Interface mutations in a nanobody designed against a Helicobacter rhodanese domain-containing protein

The target is a rhodanese domain-containing protein from Helicobacter, possibly a single domain of it, with the sequence: MQLKGKNNLSLATPIYATDLDESFCIIDMRYPEDYEICHIHNSHQLNNPYDIYALAKKHPDKKCVLVCYSGHMASILGTELVQEGLENIYFYDDEFATLENANIQLITK

Its site is a largely helical surface, together with nearby loops and the N-terminal segment. The binder is a nanobody, which starts as: DVQLVESGGGLVQPGGSLRLSCAASGFTDRIYEMGWFRQAPGKEREFIGSIGVFFGRKFYAVSEKGRFTISRDNSKNTLYLQMNSLRPEDTAVYYCAADAFDPYGGVLEYWGQGTLVTVSS

Predicted complex (target, then binder):
């Protein structure tokens, strides 16, 4: 089931590997075990939507980028965060593995 | 997997009220949205409204005229539909649906079996 009138994938702004910057507030929504194996340097592992909201609201001057396994969960939560009034919400619109193509540092275990 | 079971349907007089319930069980922690649909005989399935699990934001179909209220009990994983001022035109099978993430980022859609609501004298 998708929301009625769905002709938009997300209200949050998609972001791609070429646009990522380590100065952004990067939120990794994946399971902690997968975060431990490999993650973006300085990213925050959070999967509770209220904690994500609080972090994004604390840094209104940064792009807050949601990252998940495929972009789908990030796009949906991104929409809900925008509906809650946040203006700095982005989501990584690709598979996590494609981050190897981004100009960012990955920390591996 | 997720299982959805609707209850509360039945025969009601015009002007009456009913409260439908949808109990979700199984791997419910990945559900991000739940909603109600209905299908009258010979018609297409009609969206009634939905609720987002993250922040509880509700959406109602434009055709809904304030007679129906969606709510969710997070502690019981139960979705409700309160229907007031019922009319014969509300006669339909009412379906609960849920969208959930699979572990690898796909979206899974689950449907209940439906509960029949008949509004008649």
């Amino acid at each position: 089931m998708q929301l009625k009138g769905k002709n938009n994938l997300s209200l949050a702004t998609p972001i791609y590997a070429t646009d990522l910057d380590e100065s952004f507030c990067i939120i990794d929504m994946r399971y902690p075990e997968d975060y431990e194996i490999c993650h973006i340097h300085n990213s925050h592992q959070l999967n509770n939507p209220y904690d994500i909201y609080a972090l994004a609201k604390k840094h209104p001057d940064k792009k807050c980028v949601l990252v998940c396994y495929s972009g789908h969960m990030a796009s949906i939560l991104g929409t809900e965060l925008v509906q809650e009034g946040l203006e700095n919400i982005y989501f990584y619109d690709d598979e996590f593995a494609t981050l190897e193509n981004a100009n960012i540092q990955l920390i591996t275990k | 997997d997720v299982q959805l079971v609707e209850s509360g349907g039945g025969l009601v007089q015009p002007g009456g009220s009913l409260r439908l319930s949808c109990a979700a069980s199984g791997f419910t922690d990945r559900i991000y949205e739940m909603g109600w649909f209905r299908q009258a005989p010979g018609k297409e399935r009609e969206f009634i409204g939905s609720i987002g699990v993250f922040f509880g934001r509700k959406f109602y179909a434009v055709s809904e005229k304030g007679r129906f209220t969606i709510s969710r009990d997070n502690s019981k994983n139960t979705l409700y539909l309160q229907m007031n001022s019922l009319r014969p035109e509300d006669t339909a099978v009412y379906y609960c649906a849920a969208d959930a993430f699979d572990p690898y980022g796909g979206v899974l859609e689950y449907w209940g079996q439906g509960t029949l609501v008949t509004v008649s004298s």

Numbering is sequential along each chain and follows no antibody scheme. Initially, the binder's Phe54 and Phe55 in CDR2 lie against the target helices around Pro49 and Glu80. In CDR3, Phe101 covers target Met73 and Ile76, while Asp99 and Glu109 meet the target's N-terminus. All structures and effects on binding described here come from computation, not experiment. Each mutant is made from and compared with the reference, the best design so far.

Mutating phenylalanine 55 to tyrosine and glycine 105 to leucine lowers computed binding. In the reference, Phe55 rests among target Pro49, Tyr50, Glu80, Leu81 and Glu84, and Gly105 grazes target Ser70 and His72. Either site may lack room for added atoms, but the mutant cannot be placed reliably, so the cause remains open.

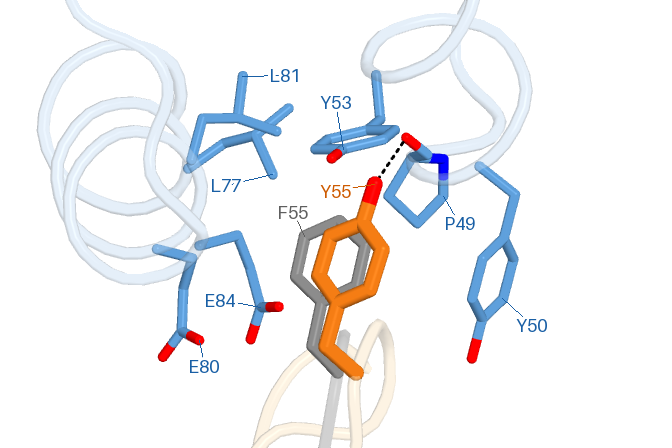
Phenylalanine 55 to tyrosine, with the old side chain gray, the new one orange, and target residues including Tyr50, Leu81 and Glu84 blue. Here and below, any dashes link polar atoms that lie close in one sampled model; only those that persist from model to model count as bonds in the text.

With glycine 52 to arginine and alanine 97 to valine, computed binding goes up sharply. Arg52 lies against target Glu80, which glycine hardly reached, and Val97 meets target Leu3 where alanine only brushed Met1. Better filling of these spaces plausibly outweighs the arginine's proximity to the positive target Lys6 and the reduced packing of binder Phe54. This mutant becomes the reference.

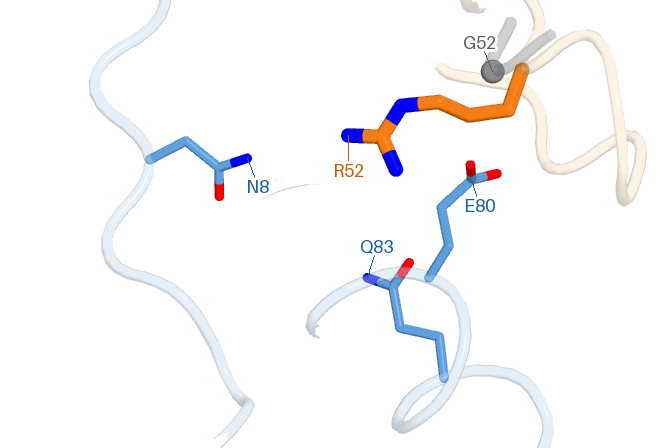
Glycine 52 to arginine, with target Asn8, Glu80 and Gln83.

Changing glutamate 33 to arginine and phenylalanine 101 to leucine brings computed binding down. Glu33 packs against target Leu3 and forms a salt bridge with Lys6, and arginine does neither. Leu101 still reaches target Met73 and Ile76 and adds His72, so the charge reversal is the more visible loss, though either mutation may contribute.

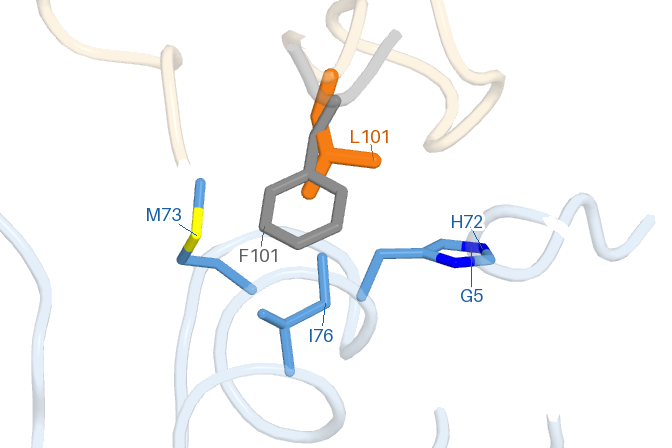
Phenylalanine 101 to leucine, with the old binder superposed on the new pose beside target His72, Met73 and Ile76.

Together, arginine 52 to asparagine, arginine 57 to glutamine and proline 103 to tyrosine leave computed binding about level. In a shifted pose, Asn52 still touches target Glu80, Gln57 exchanges a hydrogen bond to the target's Gln83 backbone for bonds to Glu84 and the Glu80 backbone, and Tyr103 hydrogen-bonds to target Asp34. Lost packing on target Leu3 may cancel these gains, and the reference stands.

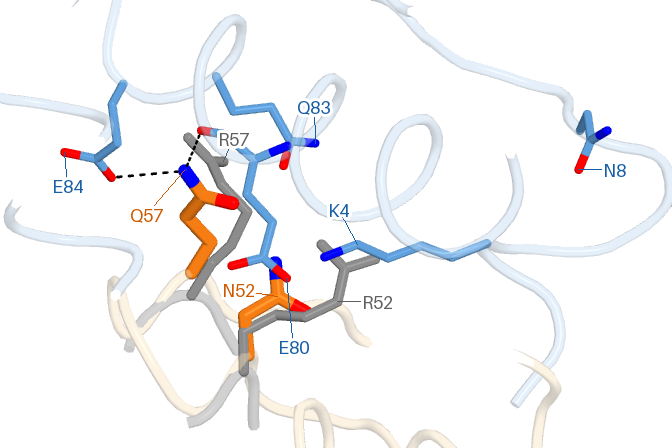
Arginine 57 to glutamine and arginine 52 to asparagine, with target Glu80, Gln83 and Glu84.

Serine 50 to tryptophan with phenylalanine 54 to methionine sends computed binding far down, and no dependable pose emerges. Tryptophan may be too large where binder Ser50 skims target Leu3 and Lys6, and methionine removes the ring that lay against target Pro49 and Tyr50.

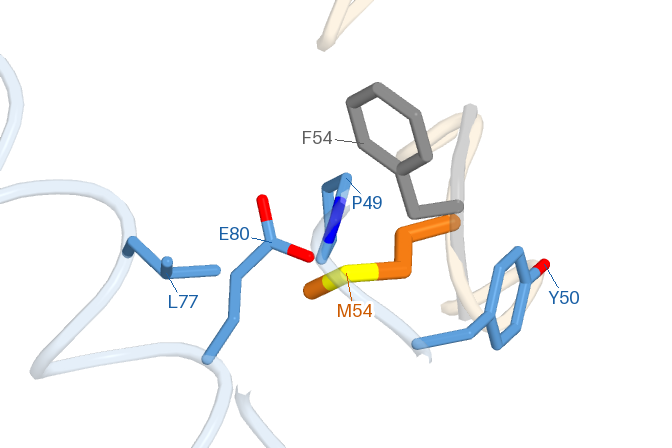
Phenylalanine 54 to methionine, with target Pro49, Tyr50, Leu77 and Glu80.

For phenylalanine 54 to tryptophan and valine 107 to aspartate, computed binding goes up. Trp54 keeps the backbone hydrogen bond to target Tyr50, and its larger ring spans Pro49, Leu77 and Glu80. Asp107 adds a hydrogen bond to target His72, which valine could only lean on, while binder Arg52 gains a salt bridge with target Glu80. Either mutation may be responsible, and both enter the reference.

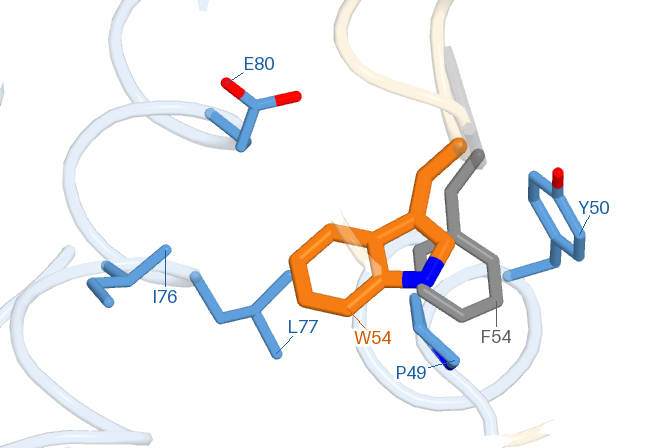
Phenylalanine 54 to tryptophan, with target Pro49, Tyr50, Leu77 and Glu80.

Combining phenylalanine 55 to tyrosine, aspartate 99 to phenylalanine and glycine 105 to proline reduces computed binding greatly. The reference's Asp99 touches target Leu3, but the mutant's placement is too uncertain for a comparison of contacts. Positions 55 and 105 again change together, so their effects remain entangled.

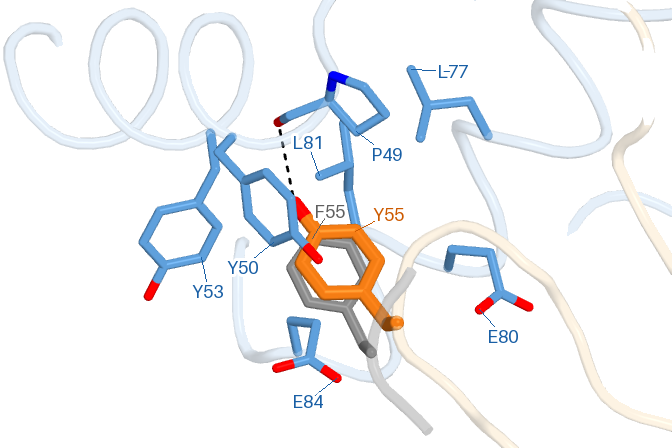
Phenylalanine 55 to tyrosine, with target Pro49, Tyr50, Leu81 and Glu84.

After phenylalanine 101 to leucine and tyrosine 104 to lysine, computed binding goes down. Leu101 retains target His72, Met73 and Ile76, and Lys104 retains target Tyr69, but binder Asp107 loses its hydrogen bond to His72. Aliphatic chains may cover these same neighbours less well than flat rings do.

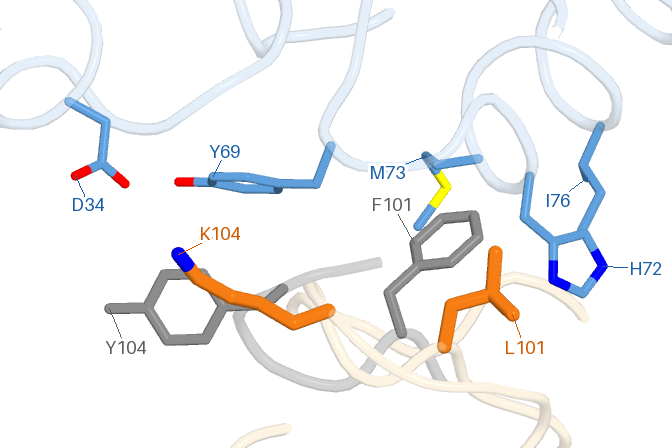
Phenylalanine 101 to leucine and tyrosine 104 to lysine, with target Tyr69, His72, Met73 and Ile76.

Pairing alanine 100 to valine with tyrosine 104 to lysine produces a steep fall in computed binding. Although Lys104 gains a salt bridge with target Asp34, binder Phe101 leaves target His72 and Ile76. Neither residue at position 100 makes lasting contact with the target, so any effect of the branched valine is probably on the shape of CDR3.

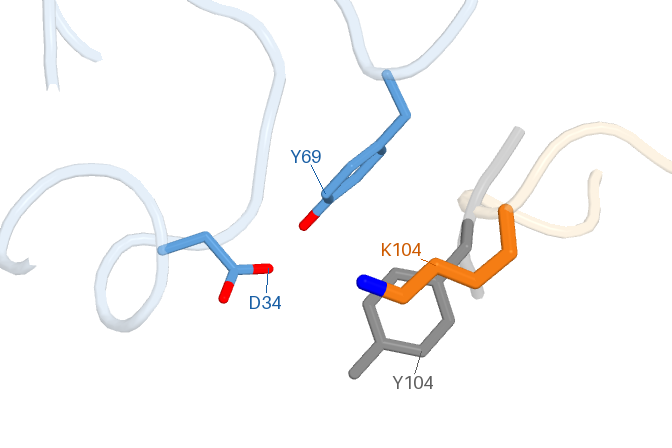
Tyrosine 104 to lysine, with target Asp34 and Tyr69.

The mutant carrying aspartate 99 to phenylalanine, proline 103 to valine and tyrosine 104 to tryptophan has lower computed binding. Val103 settles against target Tyr69, but Trp104 gives up that contact. The pose moves, and binder positions 33, 37 and 99 all release target Leu3, suggesting a poorer fit to the N-terminal segment.

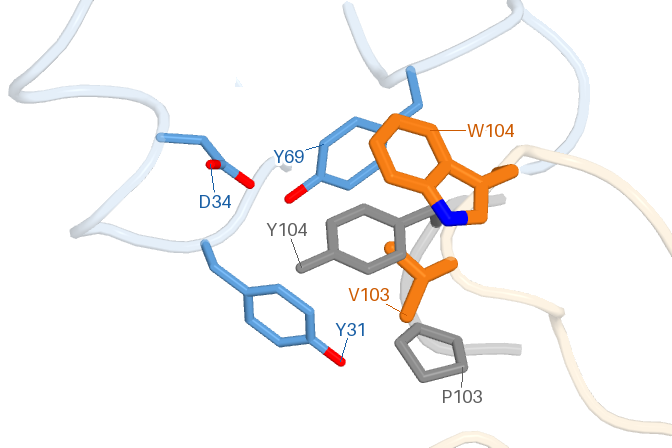
Proline 103 to valine and tyrosine 104 to tryptophan, with target Tyr31, Asp34 and Tyr69.

With aspartate 99 to glutamate and phenylalanine 101 to leucine, computed binding declines. Glu99 still touches target Leu3, while Leu101 keeps target Met73 and Ile76 but misses His72. These small differences explain little, although every mutant with Leu101 has fallen behind its reference.

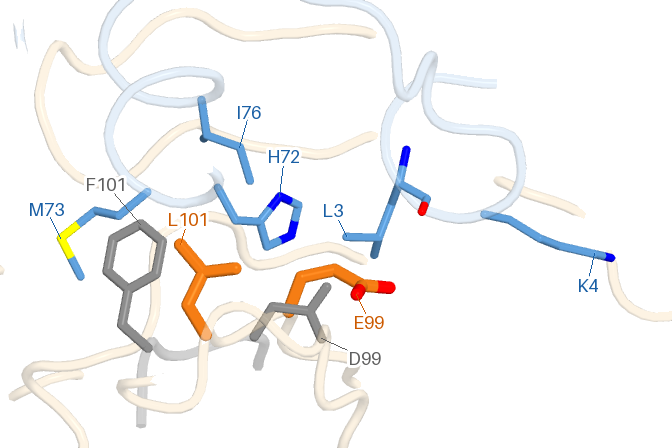
Phenylalanine 101 to leucine and aspartate 99 to glutamate, with target Leu3, His72, Met73 and Ile76.

Tryptophan 54 to tyrosine and aspartate 99 to leucine take computed binding down sharply. Tyr54 preserves the backbone hydrogen bond to target Tyr50 but no longer reaches Leu77 or Glu80. As the pose shifts, binder residues 33 and 99 move from target Leu3 to Met1, so disturbance at two separate patches may account for the size of the drop.

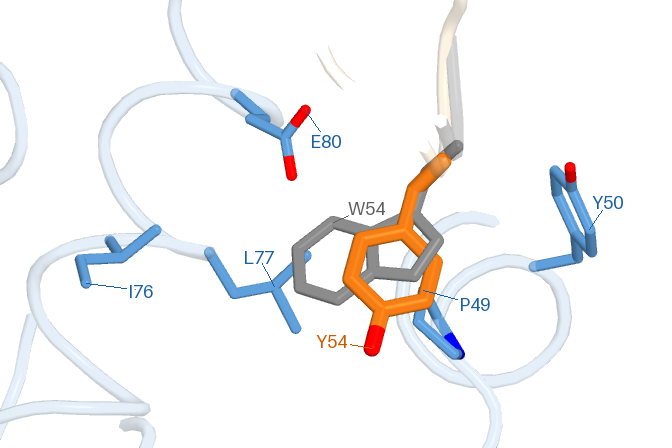
Tryptophan 54 to tyrosine, with target Pro49, Tyr50, Leu77 and Glu80.

On mutation of aspartate 107 to glutamate and glutamate 109 to tryptophan, computed binding goes down. Glu107 forms a salt bridge with target Lys6 in place of the hydrogen bond and packing at His72. Trp109 extends contact from target Met1 to Gln2 and Leu3, apparently without making up for that exchange. Conserving a charge does not guarantee conserving its partner.

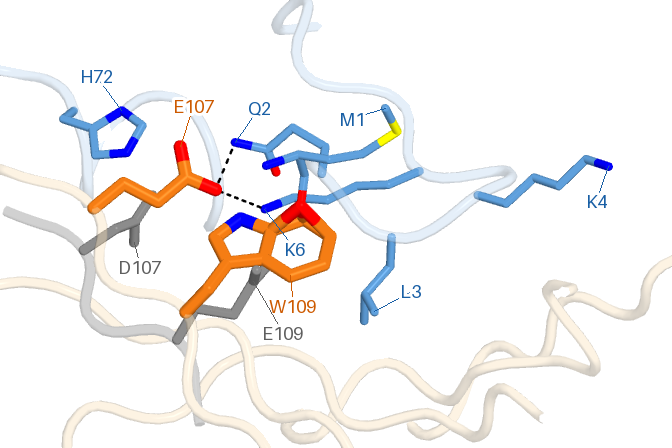
Glutamate 109 to tryptophan and aspartate 107 to glutamate, with target Met1, Gln2, Leu3, Lys6 and His72.

Serine 50 to glutamine with aspartate 99 to glutamate weakens computed binding. Gln50 loses serine's faint contact with target Leu3, and Glu99 also leaves Leu3, merely skirting Met1 and Gln2. The longer acid may fit this segment less well than aspartate.

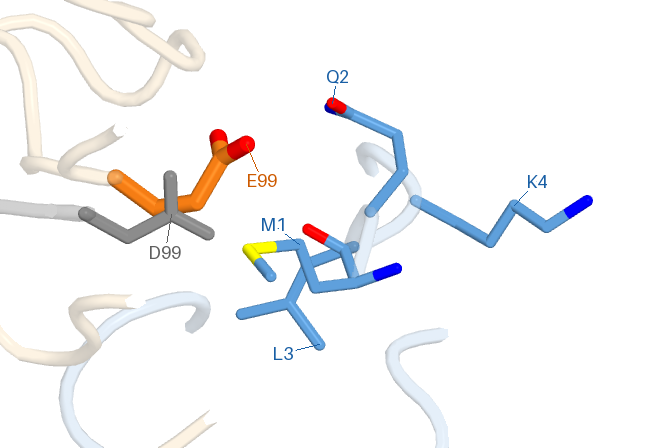
Aspartate 99 to glutamate, with target Met1, Gln2, Leu3 and Lys4.

Mutating glutamate 33 to methionine, phenylalanine 59 to aspartate and glutamate 109 to tyrosine raises computed binding. Met33 keeps target Leu3 and adds Lys4, while Tyr109 trades contact with target Met1 for packing and a hydrogen bond at Gln2. Binder Asp99 also gains a hydrogen bond to the Leu3 backbone. Position 59 has no persistent contact before or after, so a closer fit to the N-terminal segment is the likeliest explanation. All three mutations pass into the reference.

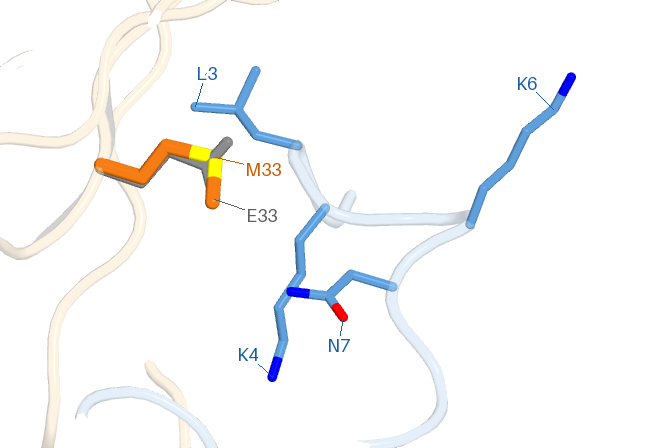
Glutamate 33 to methionine, with target Leu3, Lys4, Lys6 and Asn7.

With arginine 52 to histidine and aspartate 99 to tyrosine, computed binding goes far down. His52 adds a hydrogen bond to target Glu80, but Tyr99 loses aspartate's hold on target Leu3. In the altered pose, binder Met33 and Phe37 also lose N-terminal contacts, which probably costs more than the new bond returns.

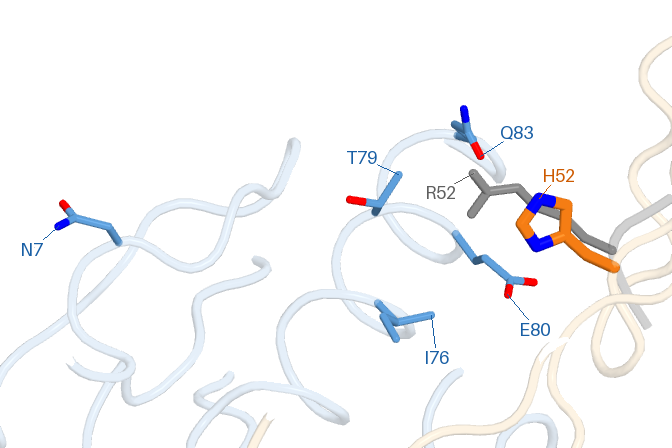
Arginine 52 to histidine, with target Thr79, Glu80 and Gln83.

Arginine 30 to glycine, aspartate 99 to alanine and glycine 105 to serine give a large decrease in computed binding. Gly30 cannot supply arginine's hydrogen bond to target Tyr31, and Ala99 touches target Leu3 without bonding to its backbone. Ser105 finds no stable partner, and binder Phe101 and Tyr104 leave target Ile76 and Tyr69 respectively, hinting at a rearranged CDR3.

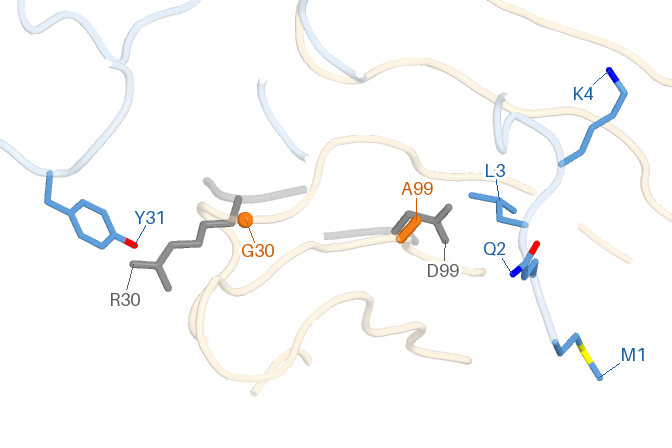
Aspartate 99 to alanine and arginine 30 to glycine, with target Leu3 and Tyr31.

The best design overall carries Met33, Arg52, Trp54, Asp59, Val97, Asp107 and Tyr109. Its computed binding is far above that of the starting nanobody, and its interface is predicted with confidence. Its sequence is: DVQLVESGGGLVQPGGSLRLSCAASGFTDRIYMMGWFRQAPGKEREFIGSIRVWFGRKDYAVSEKGRFTISRDNSKNTLYLQMNSLRPEDTAVYYCVADAFDPYGGDLYYWGQGTLVTVSS

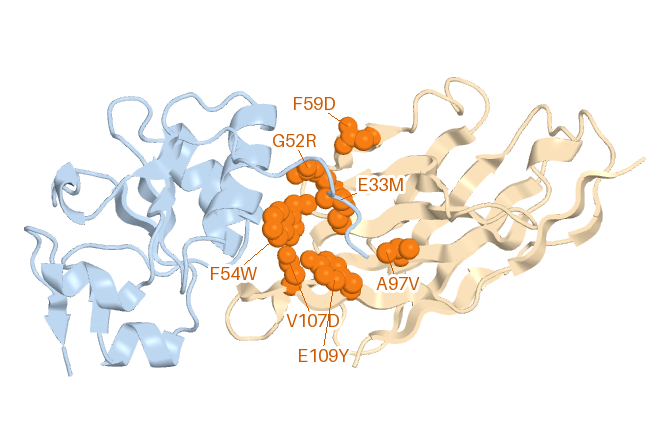
The whole final complex, with the target pale blue, the binder pale orange and side chains that differ from the start as orange spheres.

On the target's helices, the predictions favor aromatic binder residues: Trp54 across Pro49, Leu77 and Glu80, Phe55 against Tyr50 and Leu81, and Phe101 over His72, Met73 and Ile76. Around these, they favor a side chain at binder position 52 that reaches target Glu80, a short acid at 107 for target His72, tyrosine at 104 for target Tyr69, and arginine at 30 for target Tyr31. The target's N-terminal segment is best matched by nonpolar Met33 and Val97 around Leu3, with Asp99 and Tyr109 supplying hydrogen bonds.

Because the mutations come in groups, these individual preferences are inferences. With that limit, the predictions argue against replacing binder Asp99, exchanging the favored rings at 54, 55, 101 and 104, or enlarging Ser50, Ala100 and Gly105. They also disfavor gaining a salt bridge or hydrogen bond at the expense of packing on target Leu3, His72 or Ile76.